User: The target is Sulfurtransferase complex subunit TusD, from Gammaproteobacteria.
Target: MRFALLVTAAPDQEAAFLAWRFADAALAEGHEIVRVFFAGAGVAHGNLLSTPPRDETPLTARWQRLQEEHDIELVVCVAAALRRGVVDDLNARSWELPAANLAVGFLISGLGQLAEAQLEADRLVTFPG
Starting binder, the first parent sequence: SSINEEVISIKEKKVKGDDKNIAFEFTLKDDKGKLSTMYLVIDKKTKESTLDMDDSSKYEDIQ

Modelled complex:
């Protein structure tokens, strides 16, 4: 089965951790994750500075591992990212910001990526925050 | 075109006759208001995860 995920839960919310576990389990079962789209508070998943308590693996790192292992697309909504201070190199230069903080393996893009995923996938599952 | 669903609740469940695993019951609601369930099953020791779609009979409430 082909899934697309929409994650609006913040990284410190239970739904966000369970979204990652869902993706990990689906991939292990031989399903496909077409795209994971992070919006709203969920854009914090793409912030390389997202640091949980020291005894936990960050959700950012967990998603990076899935991206590396399965070549899944991790997309952060551009409008929500900029509003919440998640910035790639291009946007940092364009907005004359002192640094970029987008984690490796994530892409900043617009709602067209979500719409494309809805056309490709069999199911779009939203994990709300 | 995808079926669009939202996770509206997540509830911890016990796997019947199996103390090695913990389950999370995801209740999903589609655009027409139709409800469905999926189960995320996690081995407590190894942390290996599996996805079980549509077989609710394997799971029970935690007492």
């Amino acid at each position: 089965m082909r899934f697309a995920l929409l994650v609006t839960a913040a990284p410190d919310q239970e739904a966000a951790f369970l979204a990652w576990r869902f993706a990990d389990a689906a991939l292990a079962e031989g399903h496909e994750i077409v795209r994971v789209f992070f919006a709203g508070a969920g854009v914090a998943h793409g912030n390389l500075l997202s640091t949980p308590p020291r005894d936990e693996t960050p959700l950012t790192a967990r998603w990076q591992r899935l991206q590396e292992e399965h070549d899944i697309e991790l997309v952060v909504c551009v409008a929500a990212a900029l509003r919440r201070g998640v910035v790639d190199d291009l946007n940092a230069r364009s907005w004359e910001l002192p640094a970029a903080n987008l984690a490796v393996g994530f892409l900043i893009s617009g709602l067209g990526q979500l719409a494309e995923a809805q056309l490709e996938a069999d199911r779009l599952v939203t994990f709300p925050g | 075109s995808s079926i669009n669903e939202e996770v509206i609740s997540i509830k911890e469940k016990k796997v019947k006759g199996d103390d090695k695993n913990i389950a999370f019951e995801f209740t999903l609601k589609d655009d027409k208001g139709k409800l469905s369930t999926m189960y995320l099953v996690i081995d407590k020791k190894t942390k290996e995860s599996t996805l079980d779609m549509d077989d609710s009979s394997k799971y029970e409430d935690i007492q």
Every structure here, and every rise or fall in binding, is a computer prediction that no experiment has confirmed. Quick question: does S2L make the binder bind the target better?

Model: No, the S2L variant is predicted to bind worse, so the parent sequence stands. Ser2 sits in the binder's N-terminal loop. Its backbone hydrogen-bonds with the backbone of the target's Gln118 and Ala121, and its side chain hydrogen-bonds to the backbone of Gln118. Leu2 touches more of the target, adding Asp122 and Leu124, but all those hydrogen bonds disappear. Greasy contact probably doesn't repay the lost polar ones.

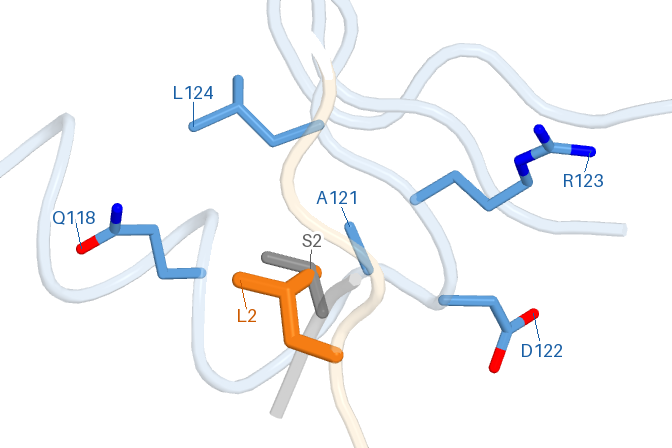
Close-up of S2L, with the old side chain in gray, the new one in orange, and the target's Gln118, Ala121, Asp122, Arg123 and Leu124 in blue. Dashes in these pictures mark polar contacts in a single prediction; only those that persist from model to model count as bonds in the text.

User: In what direction, if any, would M53Y move binding to the target?

Model: Downward, by prediction, so Met53 stays. It lies in the loop near the binder's C-terminus, against the target's Met1 and Phe3. Tyr53 keeps Phe3, gives up Met1, and gains both packing and a hydrogen bond with the target's His31. Elsewhere, the binder's Ser49 loses its hydrogen bond to the target's Arg21. The new polar contact may simply not cover those losses.

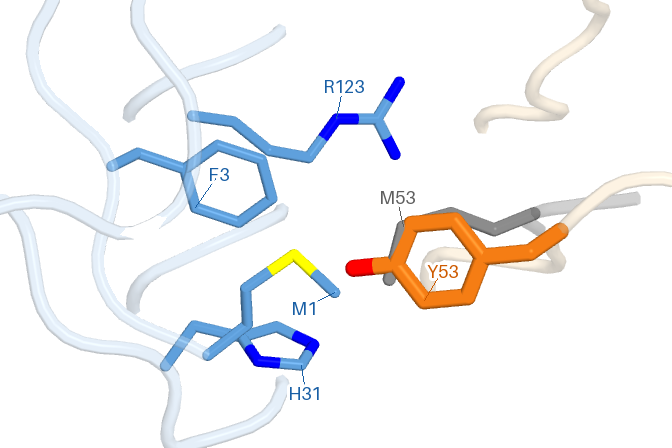
Close-up of M53Y beside the target's Met1, Phe3, His31 and Arg123.

User: State how the E5N substitution alters the interaction between the binder and the target.

Model: The interaction is greatly diminished in the prediction, and Glu5 is kept. Glu5 is on the binder's first strand, where its backbone pairs with the target's Leu124 and Thr126 and its side chain forms a salt bridge with Arg123. The model can't place the variant reliably, so its new contacts are unknown. A likely factor is that Asn has no charge to offer Arg123, and little greasy surface to offer instead.

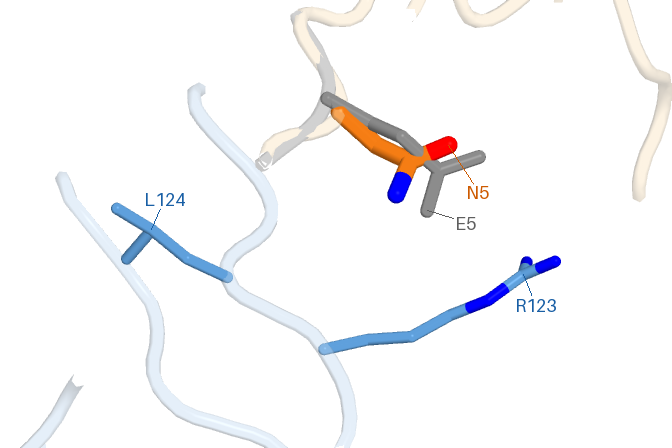
Close-up of E5N beside the target's Arg123 and Leu124.

User: Evaluate the effect of L40V/T50W on the affinity of the binder for the target.

Model: Predicted affinity decreases sharply, and neither substitution is kept. In the parent sequence, Leu40 on strand three lies against the target's Arg21, and Thr50 on strand four against Glu29. No trustworthy placement comes out for the variant, so the contacts can't show which change does the harm. Trp is far larger than Thr, and crowding at position 50 is one possibility.

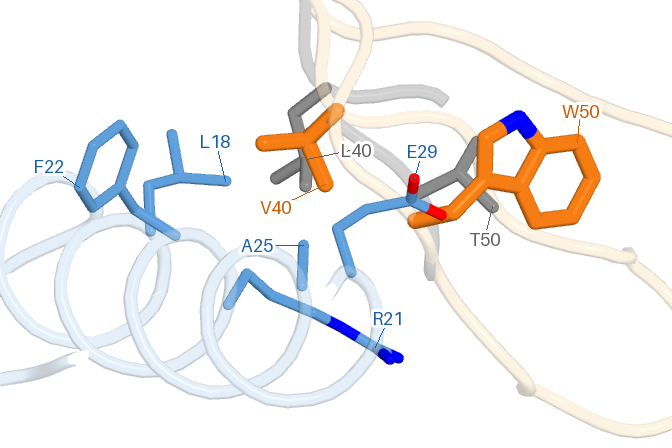
Close-up of L40V/T50W beside the target's Leu18, Arg21, Phe22, Ala25 and Glu29.

User: Up, down, or flat: how does the F26V/L51N variant affect binding?

Model: Down, and by a large predicted margin; the parent sequence is unchanged. Phe26, on strand two, packs against the target's Phe22 and Phe127. Leu51, on strand four, covers Phe22 and Ala26, while its backbone hydrogen-bonds to Glu29. The variant's docking is too uncertain to read. Both changes plausibly cost greasy contact, since Val is smaller than Phe and Asn is polar, but their shares can't be separated.

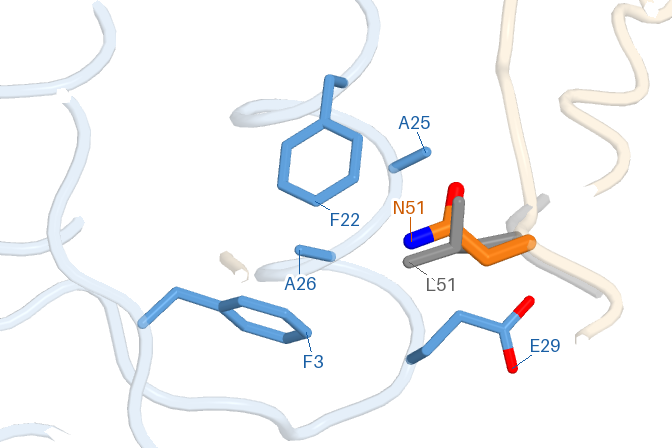
Close-up of L51N, laid onto the earlier design's pose, beside the target's Phe3, Phe22, Ala25, Ala26 and Glu29.

User: Does E5L/S49A make the binder bind the target better?

Model: No, predicted binding stays about the same, and the parent sequence carries on without either change. Leu5 loses the salt bridge but still packs on the target's Arg123, and its backbone pairing with Leu124 and Thr126 survives. Ala49 loses Ser49's hydrogen bond to Arg21 and has little contact left. Meanwhile, the binder's Asn4 gains a hydrogen bond to Gln118. Leu's greasy contact with the long Arg123 side chain may partly stand in for the lost charge pair.

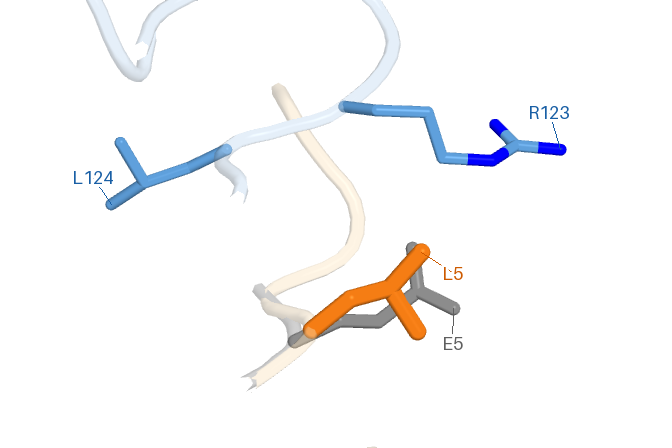
Close-up of E5L beside the target's Arg123 and Leu124.

User: In what direction, if any, would I3Y/S49Y move binding?

Model: Downward, and far, according to the prediction; both original residues remain. Ile3, on strand one, pairs through its backbone with the target's Asp122 and Leu124. Ser49, on strand four, hydrogen-bonds to Arg21 and packs on Ala25. The variant has no dependable pose, so neither Tyr can be singled out. Both are much bulkier than Ser, and at position 49 that size may be hard to fit.

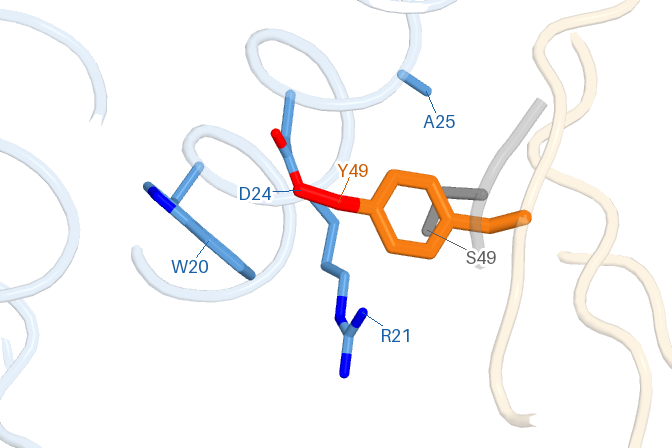
Close-up of S49Y beside the target's Trp20, Arg21, Asp24 and Ala25.

User: How does E6K/L51A alter the interaction between the binder and the target?

Model: The interaction is predicted to be diminished, so the parent sequence holds. Lys6, on strand one, keeps Glu6's packing on the target's Thr126 and Pro128. Ala51 loses Leu51's contacts with Phe22 and Ala26, along with the backbone hydrogen bond to Glu29, and touches only Ala25. The smaller side chain at 51 probably contributes, though the two substitutions weren't tested apart.

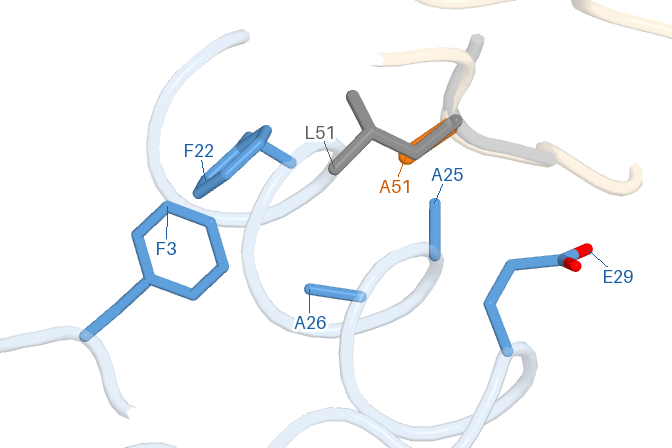
Close-up of L51A beside the target's Phe3, Phe22, Ala25, Ala26 and Glu29.

User: Evaluate the effect of F24L/L40S on affinity.

Model: Affinity is predicted to fall steeply, and neither change is adopted. Phe24, on strand two, packs on the target's Leu18, and Leu40 packs on Arg21. The variant can't be positioned with confidence, so its contacts explain little. Putting polar Ser in place of greasy Leu40 is a plausible weakness, but F24L may share the blame.

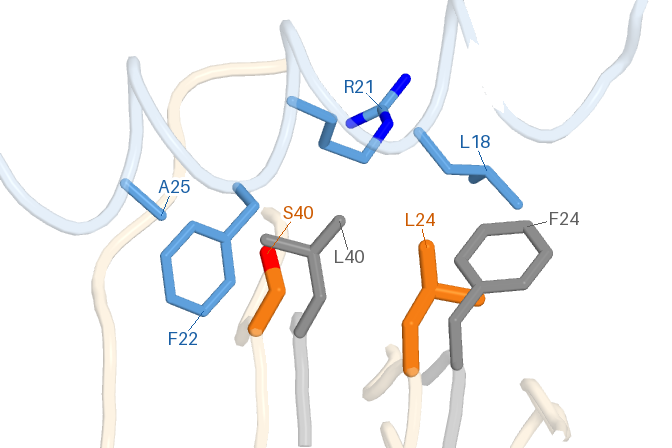
Close-up of F24L/L40S beside the target's Leu18, Arg21, Phe22 and Ala25.

User: Up, down, or flat: S2F/E5D?

Model: Flat, by prediction, so the parent sequence keeps Ser2 and Glu5. Asp5 preserves both the salt bridge with the target's Arg123 and the backbone pairing, as expected from another acid. Phe2 loses Ser2's hydrogen bonds but packs more widely, reaching Asp122 and Leu124. The binder's Ser36 also gains a hydrogen bond to Arg123, while Asn4 loses its packing on Leu124. These gains and losses may roughly cancel.

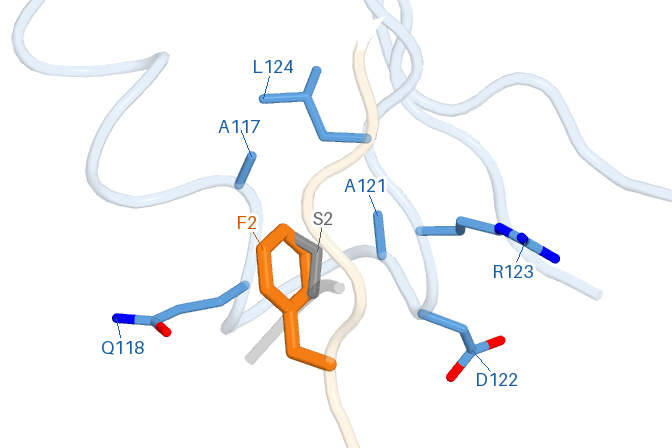
Close-up of S2F beside the target's Ala117, Gln118, Ala121, Asp122, Arg123 and Leu124.

User: Does S2P/S49Y make the binder bind better?

Model: No, it is predicted to bind far worse, and the parent sequence is retained. Ser2's backbone pairs with the target's Gln118 and Ala121, and Ser49 hydrogen-bonds to Arg21. The model settles on no reliable pose for the variant. Pro's backbone can make fewer hydrogen bonds than Ser's, which may hurt at position 2, but bulky Tyr49 is an equally possible cause.

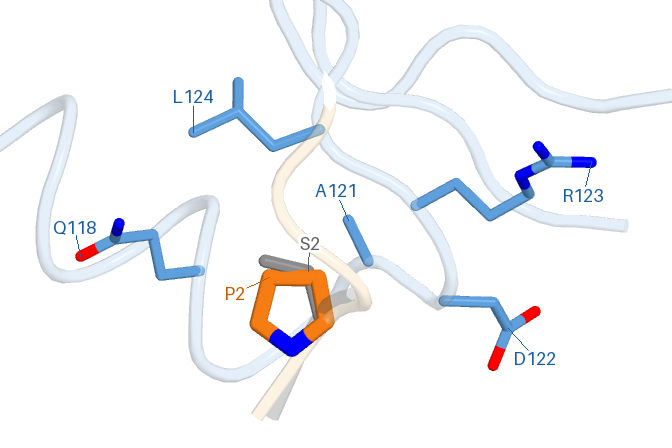
Close-up of S2P beside the target's Gln118, Ala121, Asp122, Arg123 and Leu124.

User: In what direction, if any, would E6V/T50S move binding?

Model: Upward, in the prediction, so Val6 and Ser50 both enter the parent sequence. Val6 packs on the target's Thr126 and Pro128, just as Glu6 did. Ser50 is smaller than Thr50 and makes only faint contact with Ala25 and Glu29. Greasy Val may suit Pro128 better than a charged Glu that has no charged partner there. That is a guess, because the two changes arrived together.

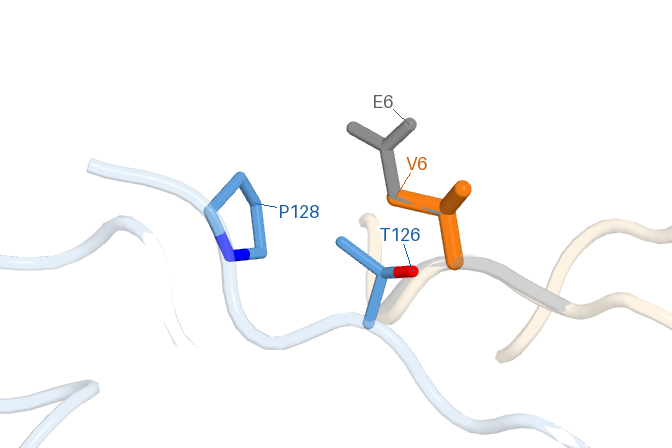
Close-up of E6V beside the target's Thr126 and Pro128.

User: On that new parent sequence, how does E5G/F26M alter the interaction?

Model: It is predicted to be strongly diminished, and neither substitution is kept. Gly5 retains the backbone pairing with the target's Leu124 and Thr126 but has no side chain to form the salt bridge with Arg123. Met26 touches only Phe22, where Phe26 also reached Leu18 and Phe127. Hydrogen bonds from the binder's Ser2, Lys47 and Ser49 are lost too. Losing contact at both positions fits the drop, in unknown proportions.

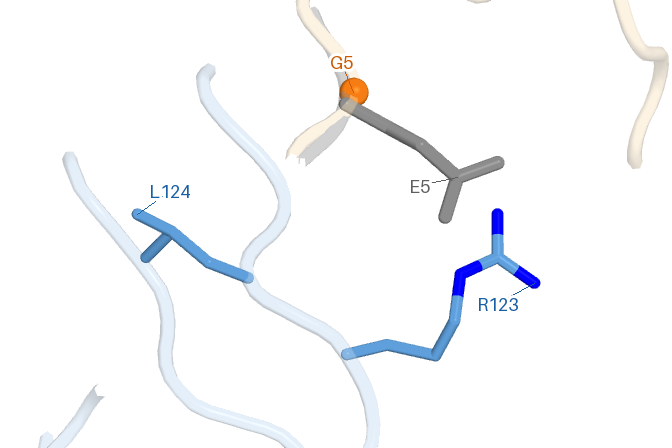
Close-up of E5G beside the target's Arg123 and Leu124.

User: Evaluate the effect of L28I/K47R on affinity.

Model: Predicted affinity decreases, so Leu28 and Lys47 stay. Leu28, on strand two, packs on the target's Val125; Ile28 loses that and only grazes Arg123. Arg47, on strand four, keeps the backbone hydrogen bond to Arg21, but its positive side chain lies close to that like-charged residue. Ser49's hydrogen bond to Arg21 also goes. Repulsion may play a part, though Lys47 was already positive, and the pair can't be untangled.

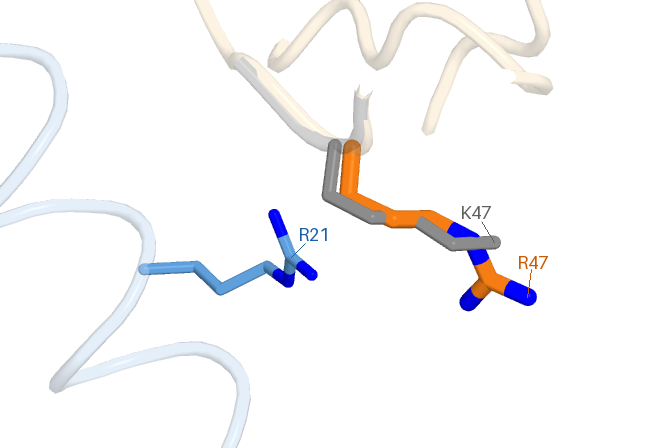
Close-up of K47R beside the target's Arg21.

User: Up, down, or flat: F24K?

Model: Up, by prediction, and Lys24 joins the parent sequence. Phe24 had only its packing on the target's Leu18. Lys24 keeps that contact and adds a salt bridge with Glu14. Leu51's backbone also regains its hydrogen bond to Glu29, while Ser49 loses its packing on Ala25. As this is a single substitution, the gain belongs to it, and the new pairing of opposite charges is the likely reason.

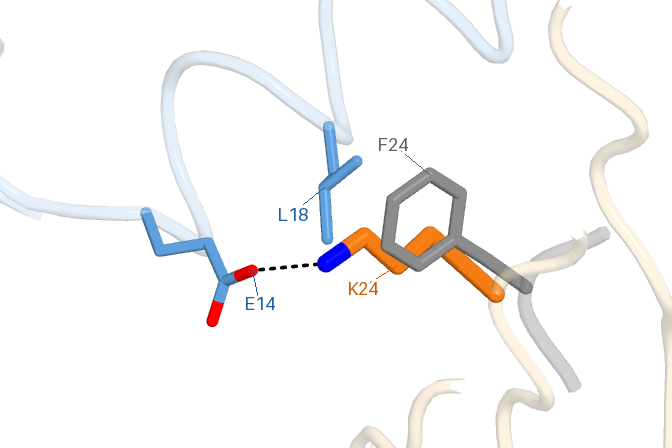
Close-up of F24K beside the target's Glu14 and Leu18.

User: With Lys24 in place, does S49D make the binder bind better?

Model: No, it is predicted to bind much worse, so Ser49 remains. Asp49 does form a salt bridge with the target's Arg21 in place of Ser49's hydrogen bond. It also sits close to the target's Asp24, another negative charge, and the binder's Lys24 loses its packing on Leu18. Repulsion from Asp24 probably outweighs the attraction to Arg21.

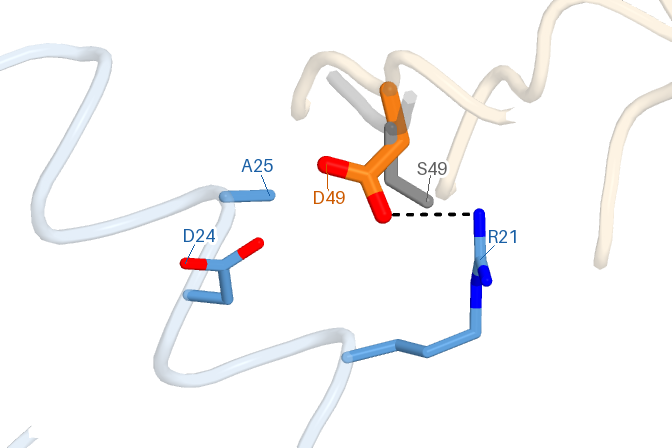
Close-up of S49D beside the target's Arg21, Asp24 and Ala25.

User: In what direction, if any, would S2A/F26L move binding?

Model: Upward, according to the prediction, and the parent sequence now carries Ala2 and Leu26. Ala2 gives up Ser2's side-chain hydrogen bond but keeps the backbone pairing with the target's Gln118 and Ala121, and adds packing on Leu124. Leu26 keeps only Phe127. The binder's Leu40, however, now reaches Leu18 and Phe22, perhaps because Leu26 is smaller than Phe26. There are losses as well, at Ser1 and Leu28, and the credit can't be divided.

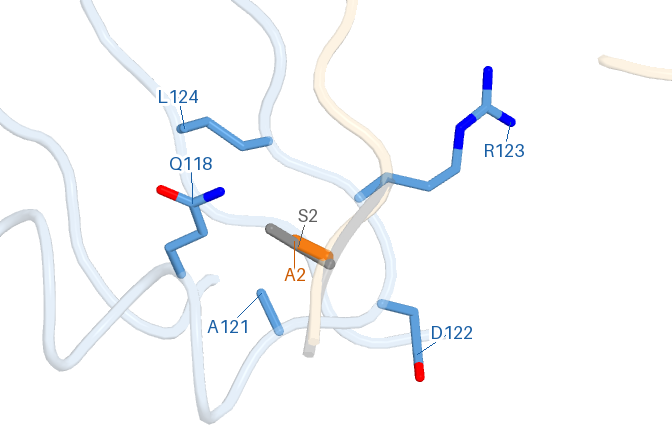
Close-up of S2A beside the target's Gln118, Ala121, Asp122, Arg123 and Leu124.

User: On this parent sequence, how does V7I/K24F alter the interaction?

Model: The interaction is predicted to be diminished, and both changes are dropped. Ile7, on strand one, keeps the backbone pairing with the target's Thr126 and the packing on Phe127, and adds Val125. Phe24 still packs on Leu18 but loses the salt bridge with Glu14, and Leu51's backbone hydrogen bond to Glu29 goes too. The missing charge pair is the likelier cause, since F24K alone was predicted to help.

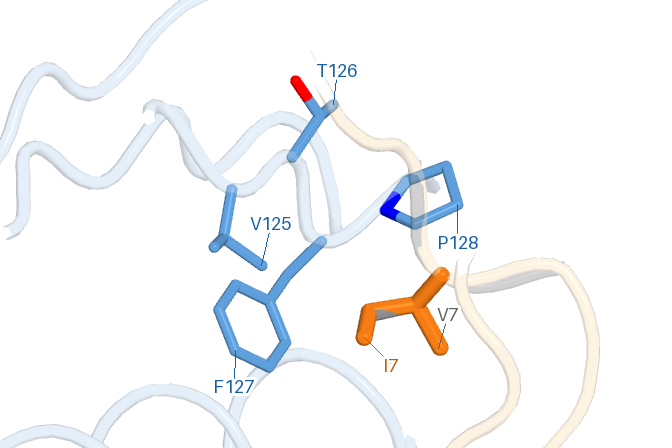
Close-up of V7I beside the target's Val125, Thr126, Phe127 and Pro128.

User: Evaluate the effect of A2R/L40V on affinity.

Model: Predicted affinity decreases, and the parent sequence keeps Ala2 and Leu40. Arg2 loses the backbone pairing with the target's Gln118 and Ala121 and all of Ala2's packing, gaining one backbone pairing with Asp122. The binder's Ser1 takes over some contact with Gln118 and Ala121. Val40 holds the same contacts as Leu40, with Leu18, Arg21 and Phe22. The long, charged Arg2 therefore looks the likelier problem, though L40V isn't cleared.

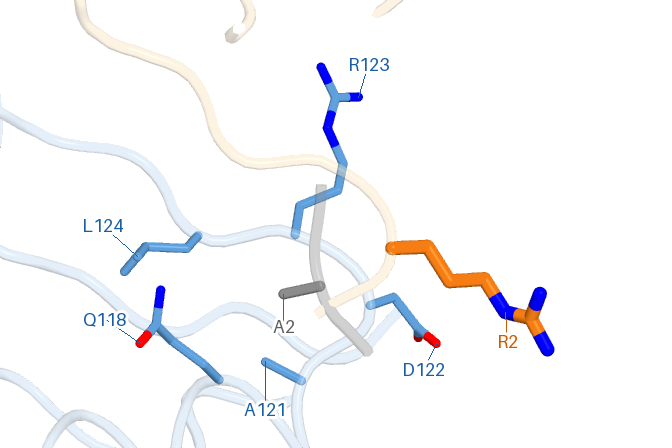
Close-up of A2R beside the target's Gln118, Ala121, Asp122, Arg123 and Leu124.

User: Which sequence comes out best overall, and what does this target want from a binder?

Model: The best is the parent sequence as it now stands, with S2A/E6V/F24K/F26L/T50S, predicted to bind far better than the starting design.
Final binder: SAINEVVISIKEKKVKGDDKNIAKELTLKDDKGKLSTMYLVIDKKTKESSLDMDDSSKYEDIQ

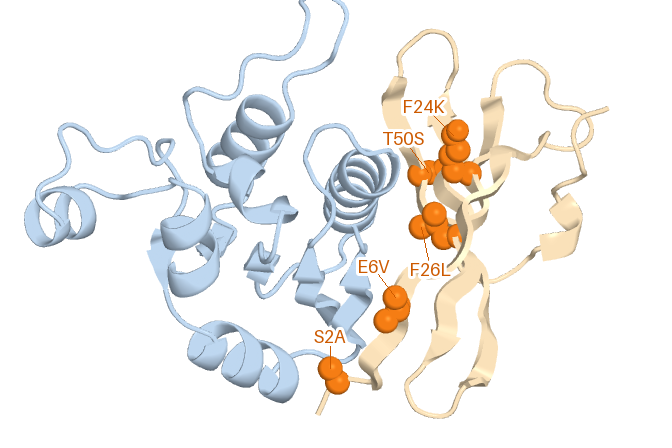
The whole final complex, with the target in pale blue, the binder in pale orange, and the side chains that differ from the start as orange spheres.

The predictions favor a first strand that pairs, backbone to backbone, with the target's strand from Arg123 to Phe127, through Ile3, Glu5 and Val7. Position 5 suits an acid facing Arg123. Asn alone does great harm, while Leu is tolerated alongside S49A, so the charge helps without being strictly required. Position 2 favors a small residue that keeps the pairing with Gln118 and Ala121: Leu alone is worse, and Pro and Arg appear only in weaker variants. Val at position 6 suits Pro128, though it was tested only with T50S.

The clearest lesson is Lys at position 24, which reaches Glu14 while still covering Leu18. Around Phe22, Leu18 and Phe127, positions 26, 40 and 51 favor greasy side chains. Leu works at all three, whereas polar or trimmed replacements appear only in weaker variants, always with a second change.

Position 49 is best kept small and uncharged near Arg21 and Asp24. Asp alone is strongly unfavorable, and Tyr fares badly in both its pairings. Position 50 accepts Ser, while Trp is suspect. What to avoid, then, is bulk or negative charge at 49, a large or charged residue at 2, and any change that trades away the first strand's pairing for a little extra contact.